# Reshaping a helical minibinder against the C1q domain of C1q-related factor

The starting design was a 76-residue minibinder that laid two helices across the strands and adjoining loops of the C1q domain of human C1q-related factor.

Target sequence: TTVPRVAFYAGLKNPHEGYEVLKFDDVVTNLGNNYDAASGKFTCNIPGTYFFTYHVLMRGGDGTSMWADLCKNGQVRASAIAQDADQNYDYASNSVILHLDAGDEVFIKLDGGKAHGGNSNKYSTFSGFIIYSD

Starting binder: SSEAAKRAKFERIMDDFLRKFRRFARQAEAAGQTREEIAEILRQRAELNRQVLERLGLDAEEGMRRIMALIEELLQ

Here is the predicted structure of the unmutated complex.
């Protein structure tokens, strides 16, 4: 094969609040077994260029926000905000292309606010795949 | 009135924004990030706050002045 089989797709069953890594625990796809539901982290084994995307549904109160950040090794590489202004749900979402070396970790961190749990409905998702290996 | 309600909403949203920025800054500094690194991240985040205020029809110009003043304060 010319391109390794590395891809994952996970939803969020359980709600999260505050300042924590979002543990997308509804794993649907995990080719290469690089995504760990217990930690909520993708760990790179094959160095290369990767695509990641996430969508987090906010469950909040009027006038509050939810920040969802995509982090590489704990450093923010993309941010998204959702805002509850009128007792409504909103989404925080973003997509990135990142170069990763073996051992690099990618995860979504909640930086304030409330992420809605969707059971098996896939309201919130985290996905990624390798585009090119080094 | 409609104007009073709009002002109250603006103030609640801004209070939430500023509290989260201050908390982010405190946590990042405690984790060893420099104030310059923190300010750069906050400036990037501020653009998202501007877009939210504009989408809601709120005073984004005033909101951004307050956010930028906070970022400047953190650099002092």
């Amino acid at each position: 094969t010319t391109v390794p089989r590395v891809a994952f797709y996970a939803g969020l069953k359980n709600p999260h609040e505050g300042y924590e890594v979002l543990k997308f625990d509804d794993v649907v796809t995990n080719l290469g077994n690089n995504y760990d539901a217990a930690s909520g982290k993708f760990t790179c084994n094959i160095p290369g260029t990767y695509f990641f995307t996430y969508h987090v549904l906010m469950r909040g109160g009027d006038g509050t926000s939810m920040w969802a950040d995509l982090c590489k090794n704990g450093q923010v590489r993309a941010s998204a905000i959702a805002q509850d202004a009128d007792q409504n749900y909103d989404y925080a979402s973003n997509s990135v292309i990142l170069h990763l070396d073996a051992g690099d970790e990618v995860f979504i961190k909640l930086d304030g606010g409330k992420a809605h749990g969707g059971n098996s409905n896939k309201y919130s998702t985290f996905s990624g795949f390798i585009i090119y290996s080094d | 009135s409609s104007e009073a309600a709009k002002r109250a909403k603006f103030e609640r949203i801004m209070d939430d924004f500023l509290r989260k920025f201050r908390r982010f800054a405190r946590q990042a500094e405690a984790a060893g990030q420099t104030r310059e690194e923190i300010a750069e991240i906050l400036r990037q985040r501020a653009e998202l706050n501007r877009q939210v205020l504009e989408r809601l029809g709120l005073d984004a110009e005033e909101g951004m002045r307050r956010i930028m003043a906070l970022i400047e304060e953190l650099l002092q």

All structures and binding effects described here were predicted computationally, not measured at the bench.

At the centre, binder Phe17, Phe21, Leu48 and Val52 covered a patch around target Trp67 and Ile81. Salt bridges flanked it, linking binder Lys9, Arg12 and Arg55 to target Asp86, Asp62 and Asp90, respectively, and binder Arg45 to target Asp69 and Asp111. Each mutant was built on the best design so far, called the template.

## 1. R12W and I13T

With R12W and I13T in the first helix, predicted affinity fell. Binder Arg12 had paired with target Asp62, while Ile13 had rested on target Gly63 and Gln83. The mutant could not be placed reliably, so the loss could not be traced to either substitution.

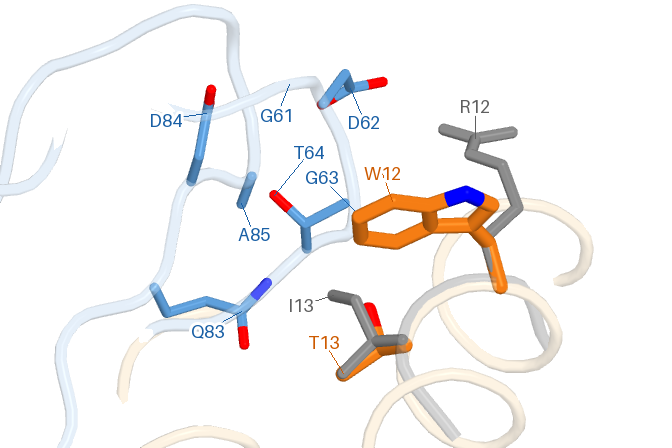
R12W and I13T overlaid on the earlier pose, with old side chains in gray, new ones in orange and target residues, including Asp62, Gly63 and Gln83, in blue. These views use one predicted model apiece and draw its polar contacts as dashes; the discussion ignores those that don't recur across predictions.

## 2. F17W

F17W brought a predicted gain. Binder Phe17, in the first helix, had leaned on target Ile81. Tryptophan kept that contact and added packing and a hydrogen bond with target Gln83. Its larger ring, which carries an NH donor, probably suited this boundary between nonpolar and polar surface. This mutant became the template.

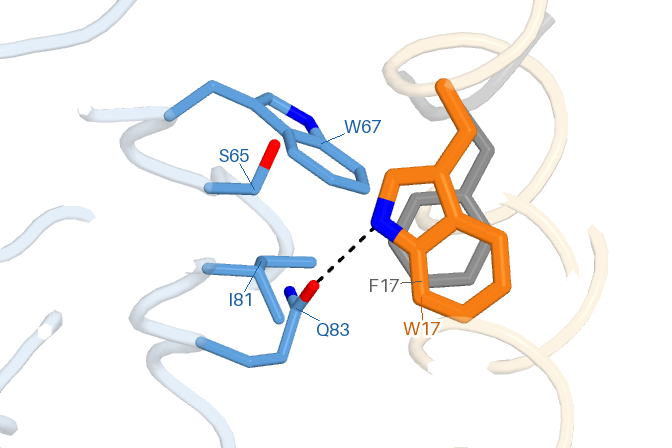
F17W beside target Ser65, Trp67, Ile81 and Gln83.

## 3. R43Y and L56Y

Together, R43Y and L56Y in the second helix raised predicted affinity sharply. Binder Leu56 had reached only target Ala85, whereas tyrosine spread over Gln83, Ala85 and Asp86 and hydrogen-bonded to the Gln83 backbone. Binder position 43 made no consistent contact before or after, so Tyr56 seemed the likelier contributor, although it was not tested alone. Both substitutions were carried forward.

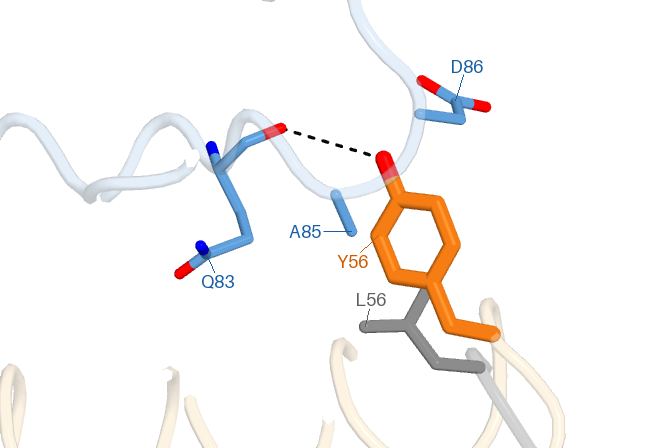
L56Y with target Gln83, Ala85 and Asp86.

## 4. W17V, I41L and Y56K

The combination of W17V, I41L and Y56K was expected to reduce affinity. Binder Val17 fell short of target Ile81 and Gln83, and binder Leu41 retained target Val76 but lost Arg77. Lysine at binder position 56 preserved the backbone hydrogen bond and paired with target Asp90, but covered less surface. The lost packing may have outweighed the new salt bridge, and the template stood.

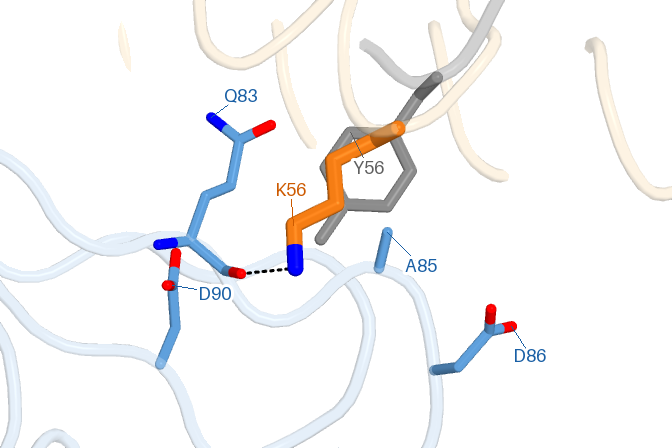
Y56K among target Gln83, Ala85, Asp86 and Asp90.

## 5. R45Q and L48F

R45Q with L48F was predicted to be severely damaging. In the second helix, binder Arg45 had engaged target Trp67, Asp69, Ser79 and Asp111, and binder Leu48 had sat against target Ala80 and Ile81. Glutamine removed a charge and phenylalanine added bulk, but without a dependable pose these remained only possible causes.

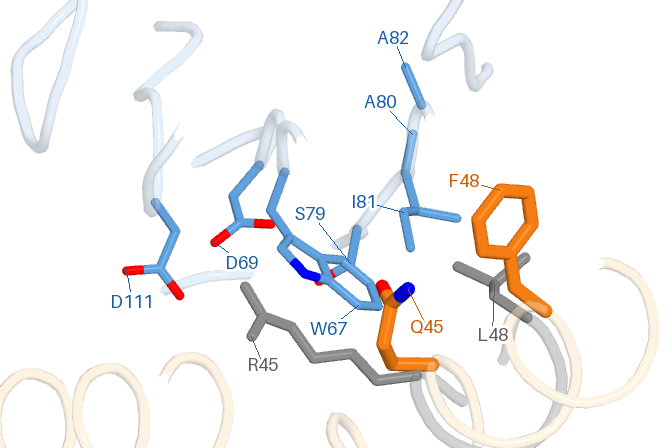
R45Q and L48F superimposed on the template's pose, near target Trp67, Asp69, Ala80, Ile81 and Asp111.

## 6. W17Y, Q33V and R45M

A mutant carrying W17Y, Q33V and R45M was far less likely to bind, by the model. It replaced the indole that had met target Gln83, the loop glutamine that had bonded to the backbone of target Val76, and the charge facing target Asp69 and Asp111. No trustworthy arrangement emerged. Losing binder Arg45 was a feature shared with the previous mutant, which was suggestive but not conclusive.

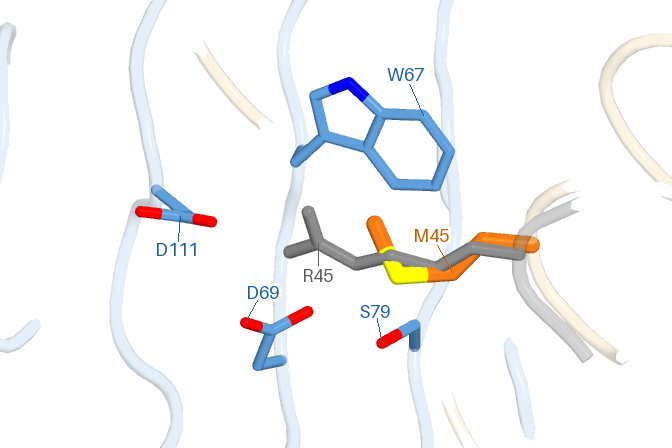
R45M laid onto the template's pose, with target Trp67, Asp69, Ser79 and Asp111.

## 7. L48R

L48R alone caused a large predicted loss. The binder exchanged leucine's packing against target Ala80 and Ile81 for hydrogen bonds to target Asn94 and the Ser93 backbone. These apparently could not repay the cost of putting a charge at a nonpolar site.

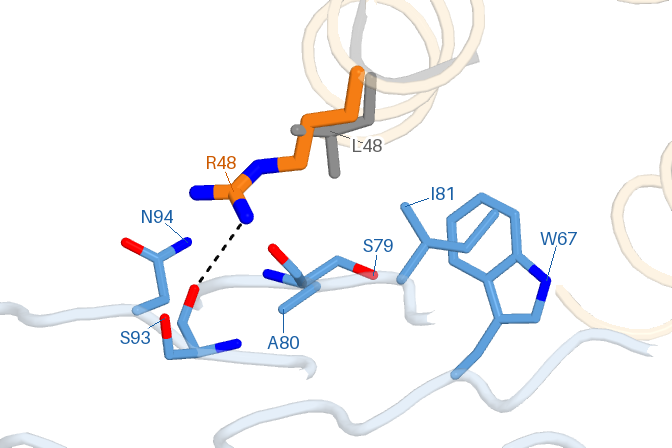
L48R with target Ala80, Ile81, Ser93 and Asn94.

## 8. L48K

Predicted affinity also fell steeply with L48K. Lysine lost target Ala80 and only grazed Ile81. Two different positive side chains had now fared badly here, suggesting that leucine's compact hydrophobic fit mattered.

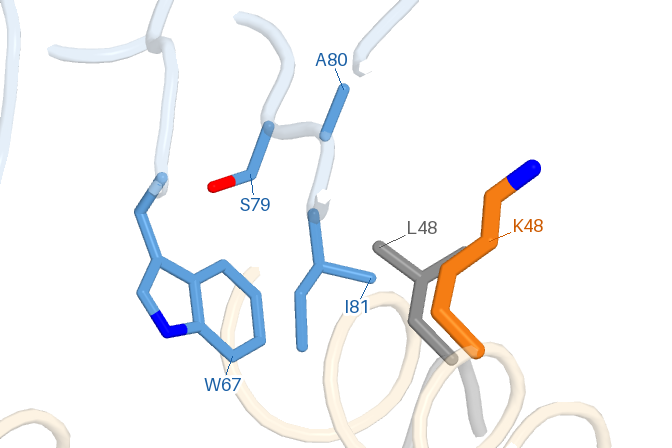
L48K facing target Trp67, Ser79, Ala80 and Ile81.

## 9. F24Y

F24Y, in the first helix, was predicted to be damaging. Both rings rested on target Val76, so the local contact did not explain the result. Elsewhere, some contacts formed, but binder Phe21 left target Trp67, and binder Gln33 and Ile41 loosened their hold on target Val76 and Arg77. The added hydroxyl may have disturbed the surrounding fit.

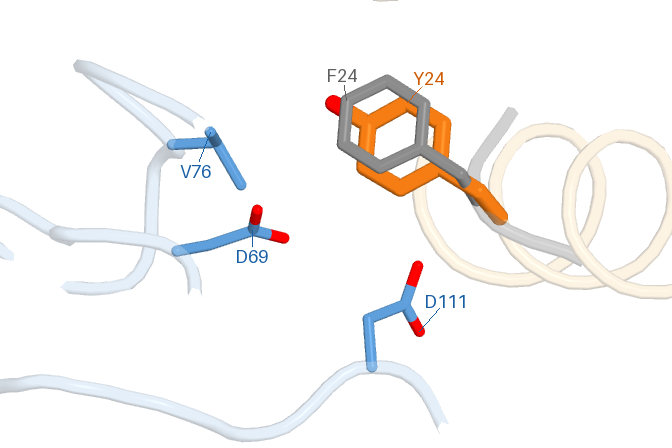
F24Y near target Asp69, Val76 and Asp111.

## 10. K20V

K20V gave a predicted loss. From the first helix, binder Lys20 had hydrogen-bonded to target Ser65 and lain along Trp67 and Gly112. Valine kept only the Trp67 contact, and binder Asp16 also lost its bond to the target Ser65 backbone. The missing bonds may have contributed, as may valine's branched shape, which helices accommodate poorly.

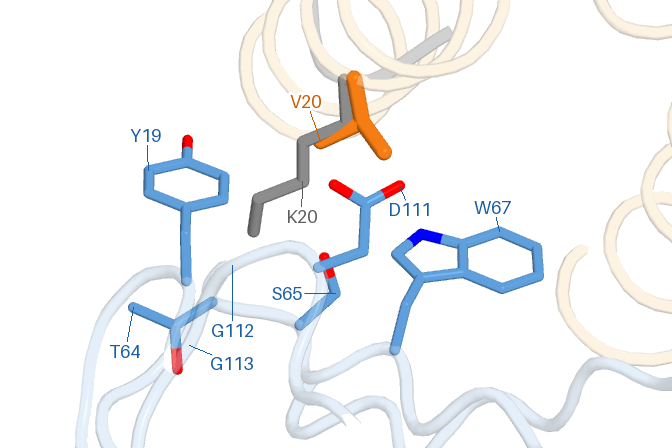
K20V beside target Ser65, Trp67 and Gly112.

## 11. Q44R and V52F

Q44R and V52F, both in the second helix, were expected to reduce affinity greatly. Binder Gln44 had only brushed the target, and arginine found no lasting partner. Binder Val52 had fitted against target Ile81 and Gln83, whereas phenylalanine lay over Gln83 and Ala85. Binder Trp17 also lost target Ile81, consistent with crowding at the centre, though the two substitutions were not separated.

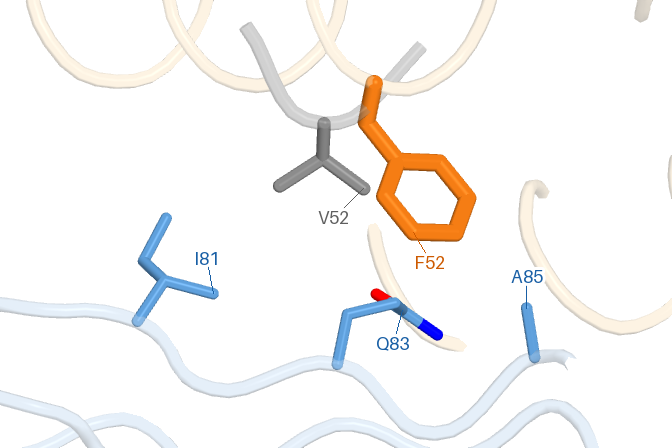
V52F against target Ile81, Gln83 and Ala85.

## 12. K9I, R23I and Q33L

A large predicted loss followed K9I, R23I and Q33L. The isoleucines still touched target Ala85 and Tyr19, respectively, but the hydrogen bonds from binder Lys9 and Gln33 to the target backbone disappeared. The binder shifted, and its Phe24 and Ile41 came away from target Val76. Those polar side chains may have helped hold it in register.

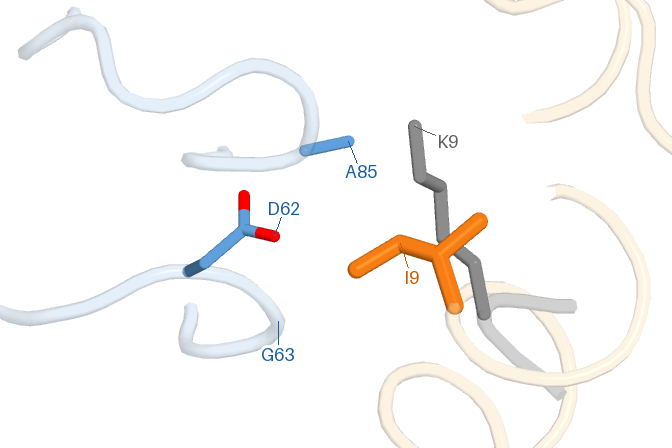
K9I near target Asp62, Gly63 and Ala85.

## 13. K9R, W17F and Y56L

With K9R, W17F and Y56L, predicted affinity fell sharply. Binder Arg9 kept lysine's contacts and added a salt bridge to target Asp86. However, binder Phe17 merely skimmed the surface and Leu56 reached only target Ala85. Giving up both residues' hydrogen bonds to target Gln83, along with their packing, was the likeliest explanation.

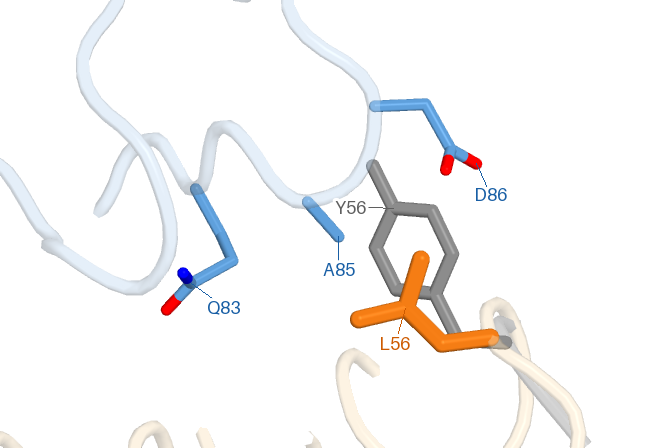
Y56L alongside target Gln83, Ala85 and Asp86.

## 14. K20G, Q27E and N49S

K20G, Q27E and N49S were together predicted to be advantageous. The local contacts offered little reason: binder Gly20 lost lysine's bonds to target Ser65, binder Ser49 had less contact with target Trp67 than asparagine had, and binder Glu27 brought a negative charge near target Asp111.

Elsewhere, binder Trp17 took over hydrogen bonding to target Ser65 as binder Asp16 let go, and binder Lys9 paired with target Asp62. Glycine, unlike valine, perhaps left room for the helix to settle differently, but its role was not isolated. All three substitutions entered the template.

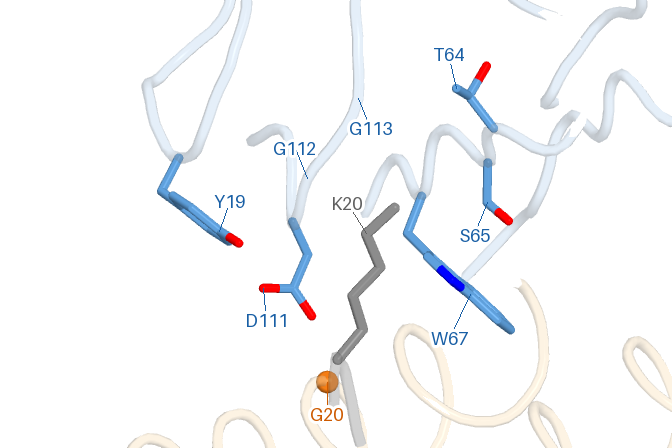
K20G with target Ser65, Trp67, Asp111 and Gly112.

## 15. W17F and Y56L

The reversions W17F and Y56L made binding much less likely, by the model. Binder Phe17 still lay on target Trp67 and Ile81 but could not hydrogen-bond to Ser65 or Gln83. Binder Leu56 lost tyrosine's bonds to target Asn88 and the Gln83 backbone. This mutant isolated the two aromatic residues as a pair, and their value plausibly came from combining packing with polar contacts.

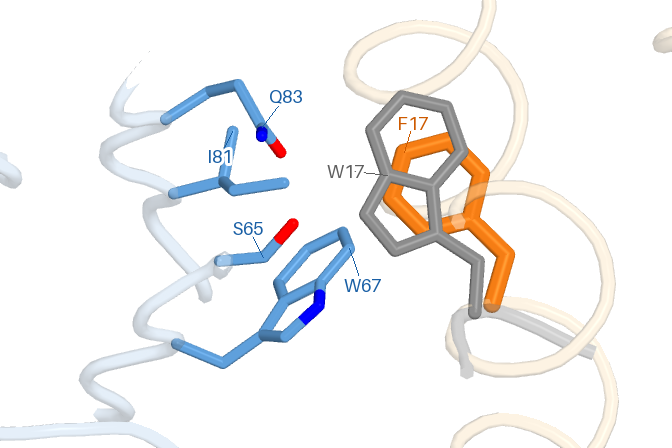
W17F among target Ser65, Trp67, Ile81 and Gln83.

## 16. F24L, G32N and Y56V

F24L, G32N and Y56V produced a heavy predicted loss. Binder Leu24 scarcely reached target Val76, where phenylalanine had packed, and binder loop position 32 remained marginal. Binder Val56 kept only target Ala85, while binder Trp17 lost its hydrogen bond to target Gln83. Shrinking two aromatic side chains probably left too little contact, and the template was retained.

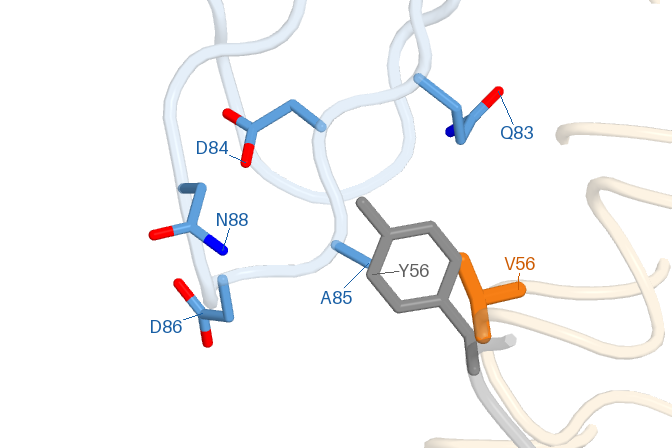
Y56V beside target Gln83, Ala85, Asp86 and Asn88.

## The final design and what the target favored

Mutant 14 was the best overall, carrying F17W, K20G, Q27E, R43Y, N49S and L56Y. Its interface was modelled with confidence, and its predicted affinity was far above that of the starting design.

Final binder: SSEAAKRAKFERIMDDWLRGFRRFAREAEAAGQTREEIAEILYQRAELSRQVLERYGLDAEEGMRRIMALIEELLQ

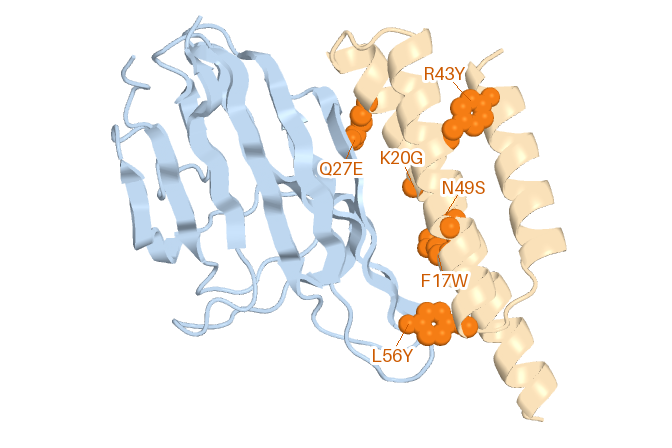
The final complex, with the target in pale blue, the binder in pale orange and side chains that differ from the start as orange spheres.

The predictions favored large aromatics capable of hydrogen bonding around target Gln83, namely tryptophan at binder position 17 and tyrosine at 56. Beside them, they preferred modest aliphatic side chains, most clearly binder Leu48 over target Ala80 and, less certainly, binder Val52. Against target Val76, phenylalanine was preferred to tyrosine at binder position 24.

Evidence from combined substitutions more tentatively supported keeping binder Arg45 opposite target Asp111, keeping binder Lys9 and Gln33 within bonding distance of the target backbone, and using glycine at binder position 20 together with Glu27 and Ser49. On the binder, the predictions argued against a positive charge at 48, valine at 20, probably extra bulk at 52, and smaller replacements for the Trp17 and Tyr56 pair.